# A nanobody against PhoB, replacement by replacement

The target was the phosphate regulon transcriptional regulatory protein PhoB from Eubacteriales, or possibly one domain of it. Its site combined an extended N-terminal segment with a helix rich in aromatic side chains.

Target sequence: MVGMQAIPLSEKEFGVLYLLYTHPDVPFTKEQIYEAVWRAPSNHCLHAVENTVFQIRRRLRPHAGGHDFIRTVVGLGYQFNPG

Starting nanobody (VHH, 126 residues): QVQLVESGGGPVEAGGSLRLSCAASGRTDSLQAMAWFRQAPGKEREFLSVLLWKIGVESIADSVKGRFTMSRDPAKITVYLQMNGLKPEDTAVYYCAATTRRSDPRLTGVSDADDWGQGTQVTVSS

Structure prediction before any mutation:
Amino acid sequence: MVGMQAIPLSEKEFGVLYLLYTHPDVPFTKEQIYEAVWRAPSNHCLHAVENTVFQIRRRLRPHAGGHDFIRTVVGLGYQFNPG
Amino acid sequence: QVQLVESGGGPVEAGGSLRLSCAASGRTDSLQAMAWFRQAPGKEREFLSVLLWKIGVESIADSVKGRFTMSRDPAKITVYLQMNGLKPEDTAVYYCAATTRRSDPRLTGVSDADDWGQGTQVTVSS
Repeated sequence: MVGMQAIPLSEKEFGVLYLLYTHPDVPFTKEQIYEAVWRAPSNHCLHAVENTVFQIRRRLRPHAGGHDFIRTVVGLGYQFNPG
Repeated sequence: QVQLVESGGGPVEAGGSLRLSCAASGRTDSLQAMAWFRQAPGKEREFLSVLLWKIGVESIADSVKGRFTMSRDPAKITVYLQMNGLKPEDTAVYYCAATTRRSDPRLTGVSDADDWGQGTQVTVSS
């Protein structure tokens, strides 16, 4: 568990994490994440999702004792990792 | 069903600080997110901030970014809103909201909340 002070995320970062967090049993494709959070067709523009996941990991790692709340599903996308 | 009780409101001078509390009880085992909204006289209820309960990450509305932050106490099942640099335009009733729904990637609209507190008044004098 992260400490008492909340860790600020951008709107897109929060949205991605919220999607995964609320559906922990679902491995989402990058396209599915984009469409759910950006609310637009991805048109194969998946760098936004990858960069957003990178920023979430960067912001959370110092506060989670090394735990990564997002699991990469190779060849597919991302899934919530509860620890 | 989650019950929410806000506290910590009151009068404060401009430039001052307040910390609001929202204690949750009831069926909290499925709690996903908690949020703060406010409603100034004659205005619609406005989203301020949201926190993912189990992780402790937040998203803050641009209008209050830099001045308002959230924190939580997992043992008391309580979230806090720290408000600094208060201005007369921050005068409003502040509401806590919660959701147990899994399908909404944001808790920023009034219709996204499952449960609401009764609100606590903040009055900022100049």

Numbering ran sequentially along each chain and followed no antibody scheme. All structures and binding outcomes were predictions, with no affinity measurements behind them. Each variant was built on, and compared with, the best design so far, called the reference.

## CDR2 and the flanking loops

L52K on the binder sent predicted binding sharply down from the starting reference. This CDR2 leucine had nestled among target F14, L17, Y18 and Y21, whereas the lysine variant could not be placed reliably. Burying a charge in that hydrophobic patch was probably too costly.

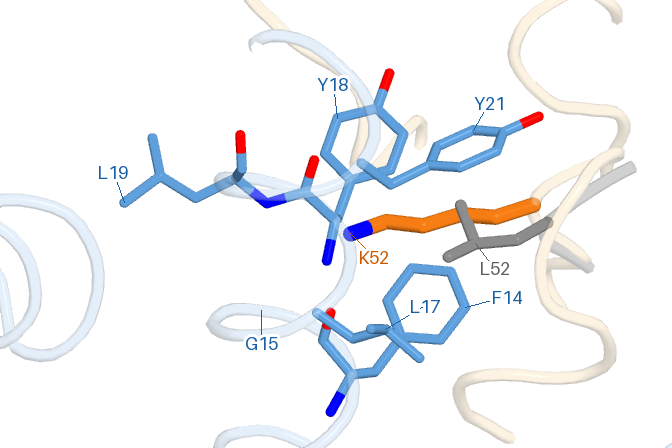
L52K laid onto the reference pose, with the old side chain gray, the new one orange, and target residues including F14, L17, Y18 and Y21 blue. Each close-up shows one of several predicted models, with close polar atoms joined by dashes; the description keeps to bonds found in a majority of the models.

The binder with R101T was a comparable predicted hit to the reference. The CDR3 arginine had only grazed target Y18 and T22, and threonine made no lasting contact, so little seemed at stake. The reference stayed.

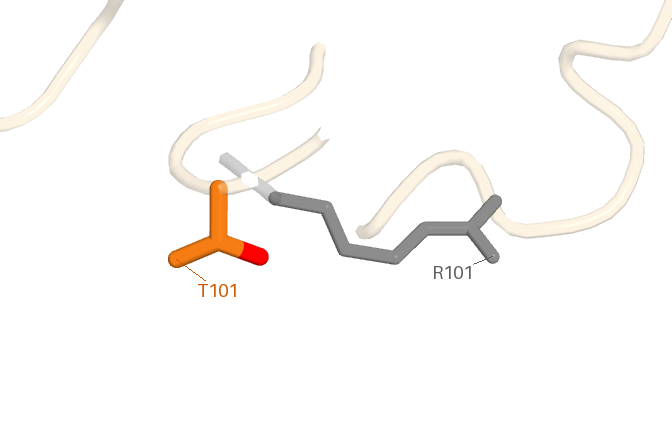
R101T, with no target residue near enough to be drawn.

With I55Y, the binder was predicted to hold the target far less tightly. The CDR2 isoleucine had rested against target L17, Y21, F69 and F80; tyrosine kept all but L17. Binder V57 gained target I7, while framework M70 lost its backbone hydrogen bond to target Q5. The larger, more polar ring may have fitted this hydrophobic recess poorly.

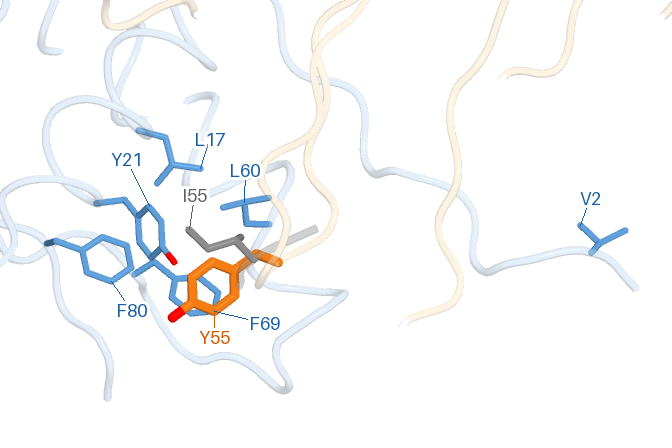
I55Y among target L17, Y21, F69 and F80.

V50T and G56K together in CDR2 lowered computed binding steeply. T50 still touched target F14. K56 kept the backbone pairing with target I7, packed against target G3 and A6, and hydrogen-bonded to the G3 backbone, while binder M70 lost its bond to target Q5. Either added polarity beside F14 or the loss of glycine's flexibility could have outweighed the new contacts.

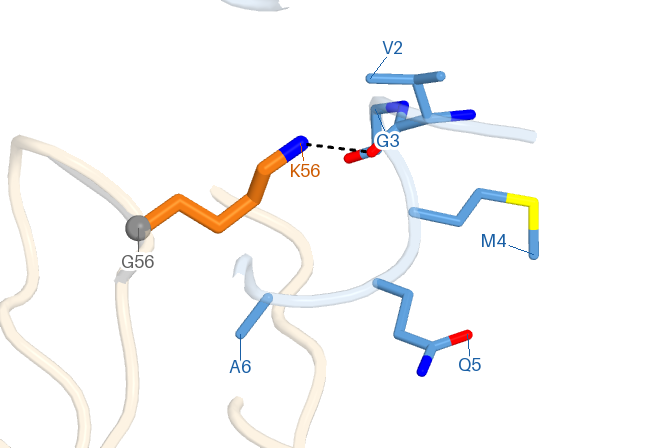
G56K beside target V2, G3, M4, Q5 and A6.

The L31F variant came out level with the reference in predicted affinity. This CDR1 leucine had merely brushed target Y21, and the larger ring found no stable partner. It was not kept.

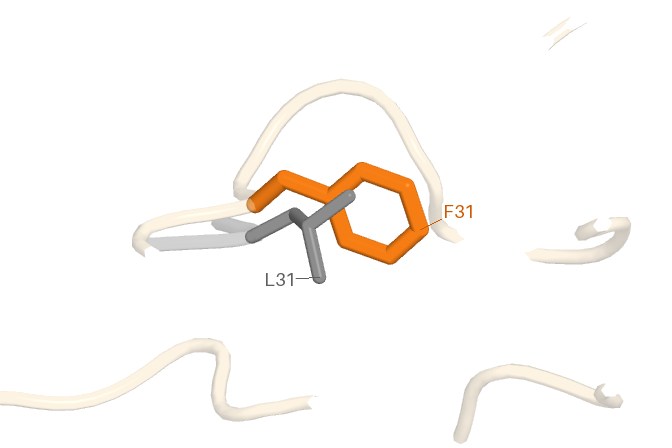
L31F, with no target residue within drawing distance.

With P105G and R106P in CDR3, the binder was expected to bind about as tightly. Glycine traded P105's glancing contacts for a backbone hydrogen bond to target Y18. R106 had formed a salt bridge with target E11 but sat near the like charges of target K12 and R39; proline instead lay against target F14 and Y18. Gains and losses may have cancelled, and the pair was not retained.

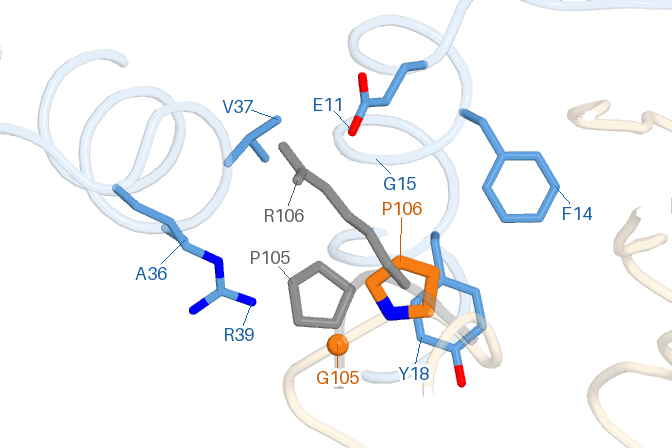
P105G and R106P near target E11, F14, Y18 and R39.

L51Q and L52P in CDR2 left modelled binding flat. Position 51 remained marginal, and P52 kept target F14, Y18 and Y21 but lost L17. Binder A33 gained target Y18 and binder W53 made a backbone hydrogen bond to target Y21, perhaps compensating. Binder M70's bond to target Q5 disappeared here too, so its loss alone seemed insufficient to explain the earlier drops. The starting design remained the reference.

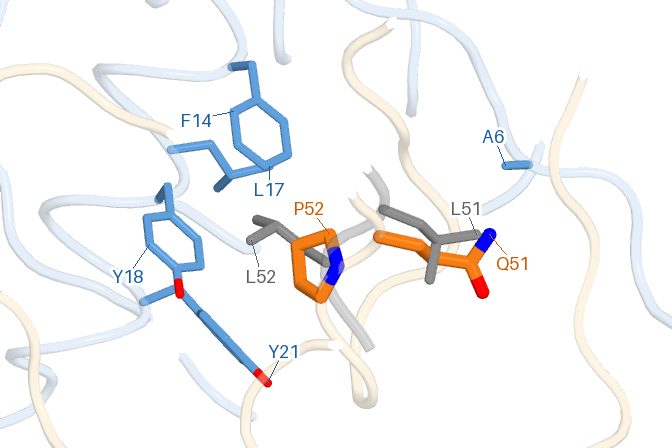
L51Q and L52P with target A6, F14, L17, Y18 and Y21.

## CDR3 at the end of the helix

The binder with R102N and L107F was a stronger predicted hit and became the reference. R102 had touched target T22 and made a backbone hydrogen bond to target H23; the shorter, neutral asparagine packed against both and hydrogen-bonded to H23. F107 skimmed target Y18, where leucine had lacked a steady contact. Binder S103 also gained a hydrogen bond to target Y18, and binder P105 met target L19 and A36. CDR3 seemed better seated, though this variant could not separate the two replacements.

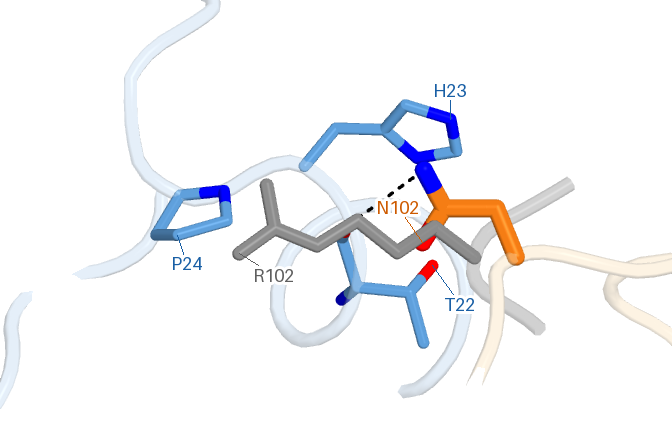
R102N beside target T22, H23 and P24.

## CDR2 between the helix and the N-terminal segment

With L51T, the binder was predicted to bind much less tightly. Both side chains made only faint contact with target A6 and F14, which did not explain the drop. Elsewhere, binder M70 lost its backbone pairing with target A6, and binder N102 lost its packing and hydrogen bond with target H23. A small, beta-branched residue may have shifted the structure supporting the interface.

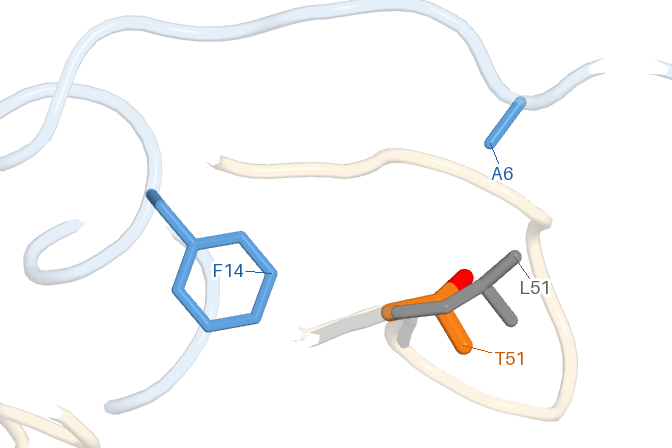
L51T with target A6 and F14.

L52I and P105L made little difference to computed binding. Isoleucine preserved leucine's partners, while L105 gave up proline's packing on target G15, L19, A36 and V37 for a light touch on Y18. Target Y18 gained contact with binder A33 but lost its hydrogen bond to binder S103. Neither replacement went forward.

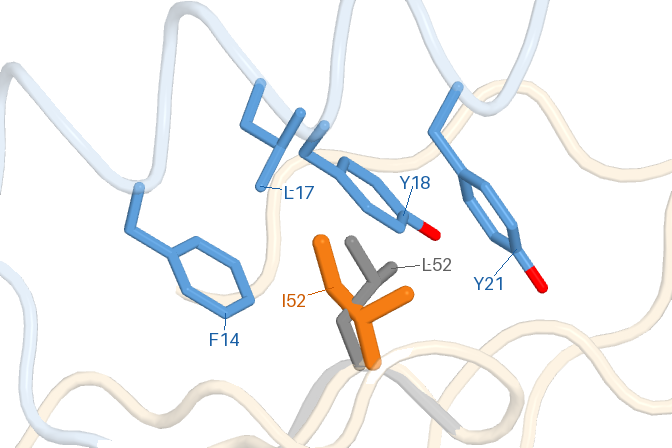
L52I against target F14, L17, Y18 and Y21.

The L52M variant was a stronger hit in the prediction and became the reference. Methionine met the same target F14, L17, Y18 and Y21, and its flexible chain may have fitted the rings more closely. Binder A33 gained target Y18, while binder Q32, V57 and P105 lost target T22, F14 and A36, respectively. The contacts alone did not account for the gain.

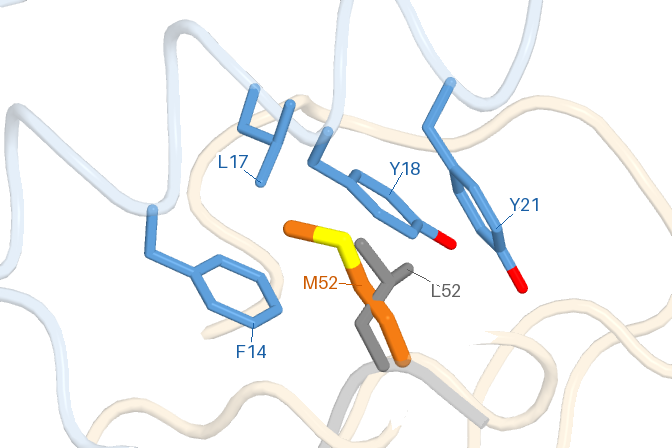
L52M against target F14, L17, Y18 and Y21.

With G56R and R106S, the binder was expected to bind far more loosely. R56 kept the pairing with target I7, packed on target M4, Q5 and I7, and hydrogen-bonded to the Q5 backbone. Binder M70 lost its own bond to Q5, binder N102 left target T22, and S106 lacked the salt bridge to target E11. Since R106 had been replaced harmlessly before, suspicion fell on position 56, although it was never changed alone.

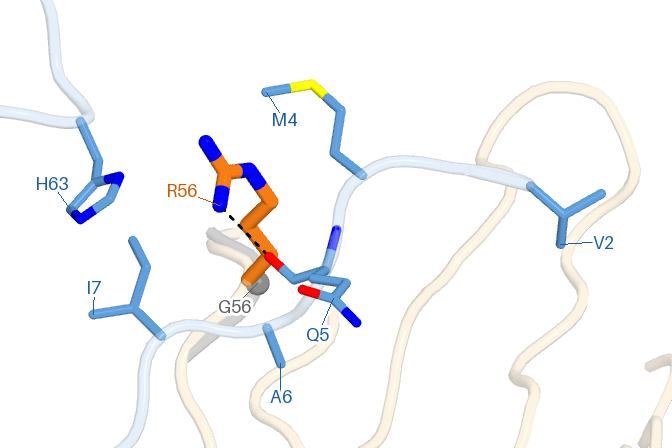
G56R along target M4, Q5, A6 and I7.

## Around target F14 and Y18

F107L on the binder kept predicted binding steady. The restored leucine packed on target Y18, which phenylalanine had only grazed, and binder P105 lost target L19. This reversal suggested that R102N had supplied most of the earlier paired gain. The reference kept F107.

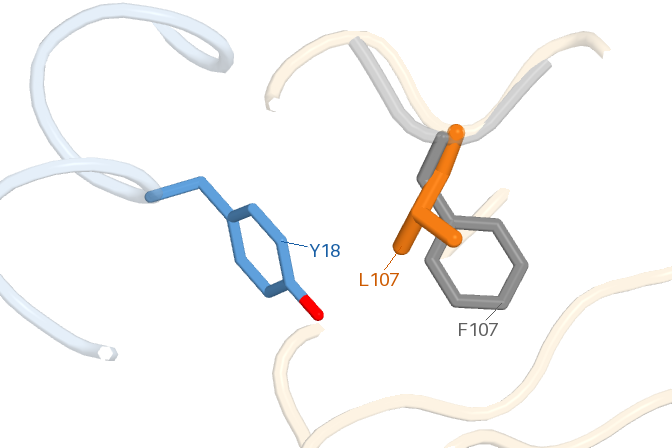
F107L beside target Y18.

The binder with V50M matched the reference in modelled affinity. Valine had touched target F14, and the longer methionine reached Y18 as well, without evident benefit. It was not adopted.

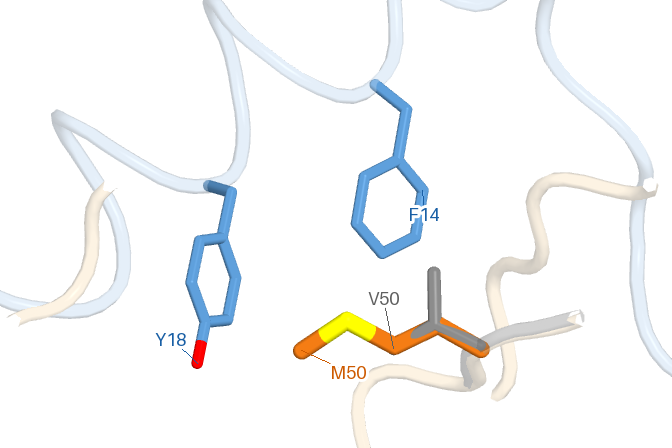
V50M with target F14 and Y18.

With V50L, the binder was again predicted to bind about as tightly. Leucine also spanned target F14 and Y18; binder V57 regained F14, while binder Q32 stopped packing on target Y21. The position seemed to accept several hydrophobic shapes, and valine stayed.

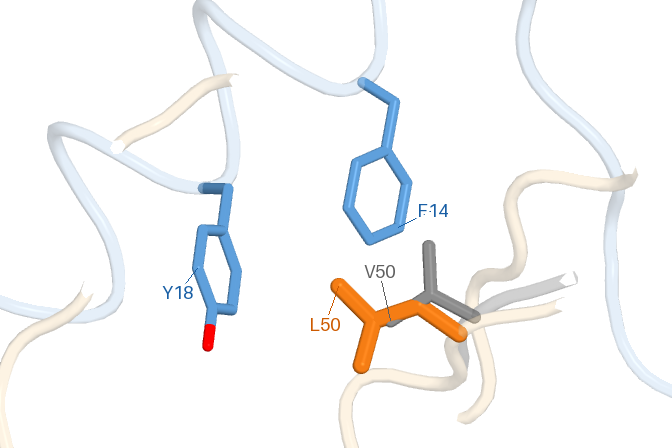
V50L with target F14 and Y18.

Q32P in CDR1 left computed binding essentially unchanged. Proline lost glutamine's packing on target Y21 but kept the backbone hydrogen bond, which perhaps mattered more. Binder V57 and S103 gained packing on target F14 and Y18, respectively, as binder N102 lost its packing on target T22 and H23. Glutamine was retained.

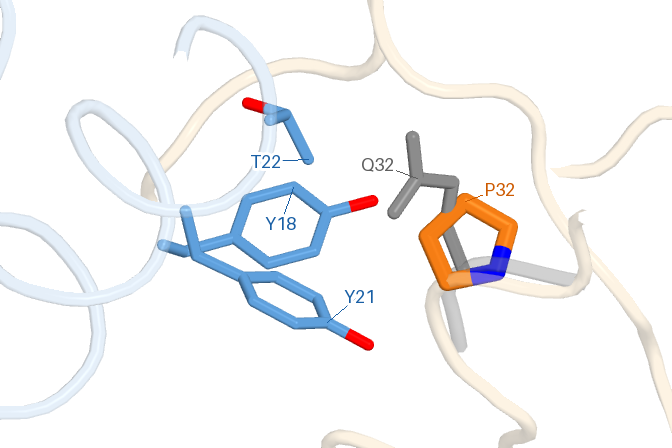
Q32P near target Y18, Y21 and T22.

The binder with T99L in CDR3 was a stronger predicted hit and became the reference. Like threonine, leucine hardly reached target Y18, so the effect was probably indirect, perhaps through loop positioning. Binder Q32 gained target Y18 and T22, and binder V57 regained target F14. The gain came even though binder N102 lost packing and a hydrogen bond with target H23, and binder S103 lost its bond to target Y18.

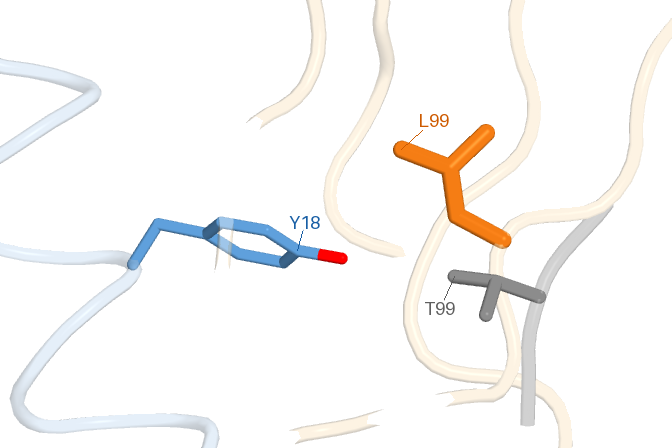
T99L beside target Y18.

With T108F in CDR3, the binder was predicted to bind less tightly. Threonine had lightly touched target E11, and phenylalanine found no lasting contact. Its neighbour F107, which in the reference now lay on target E11, F14 and G15, lost those contacts, suggesting that the added bulk displaced it. Threonine stayed.

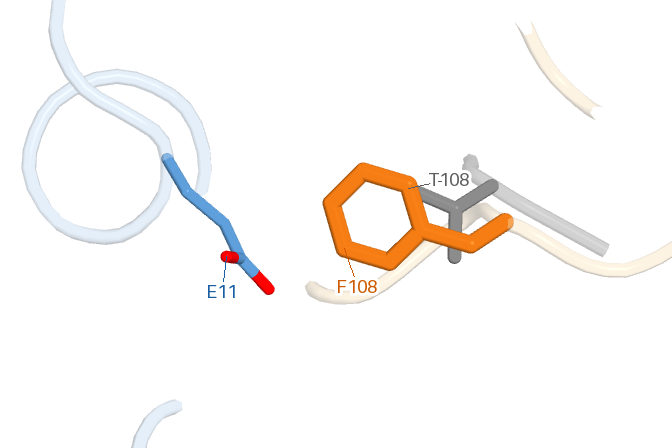
T108F near target E11.

## The interface as a whole

The best design carried L52M, T99L, R102N and L107F. It was predicted to bind far better than the start, with a confidently modelled interface.

Final sequence: QVQLVESGGGPVEAGGSLRLSCAASGRTDSLQAMAWFRQAPGKEREFLSVLMWKIGVESIADSVKGRFTMSRDPAKITVYLQMNGLKPEDTAVYYCAALTRNSDPRFTGVSDADDWGQGTQVTVSS

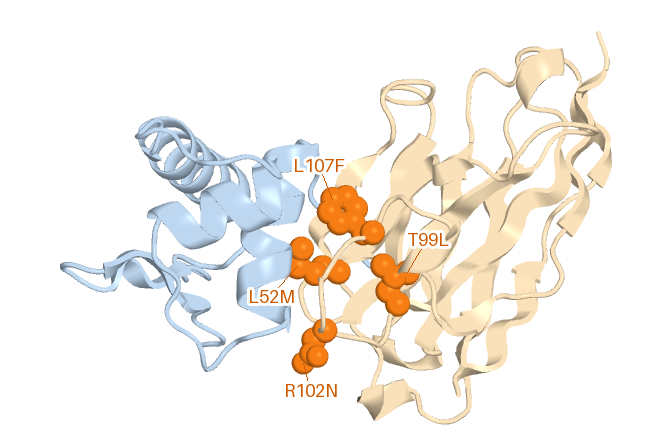
The whole final complex, with the target pale blue, the binder pale orange and side chains that differed from the start as orange spheres.

The predictions favored a hydrophobic CDR2 surface against target F14, L17, Y18 and Y21. On the binder, this meant methionine at 52, isoleucine at 55 reaching target F69 and F80, the original valine at 57, and valine, leucine or methionine at 50. Alongside it, binder G56, E58, M70 and R72 paired backbone to backbone with the target's N-terminal segment. In CDR3, they favored leucine at 99 and probably asparagine at 102, beside target T22 and H23, while phenylalanine and leucine served similarly at 107 when compared.

They disfavored lysine at binder position 52, tyrosine at 55, threonine at 51, phenylalanine at 108 and, less certainly, long basic side chains in place of G56. Extra contacts alone did not ensure better predicted binding, which seemed to depend more on hydrophobic fit and undisturbed backbone pairing.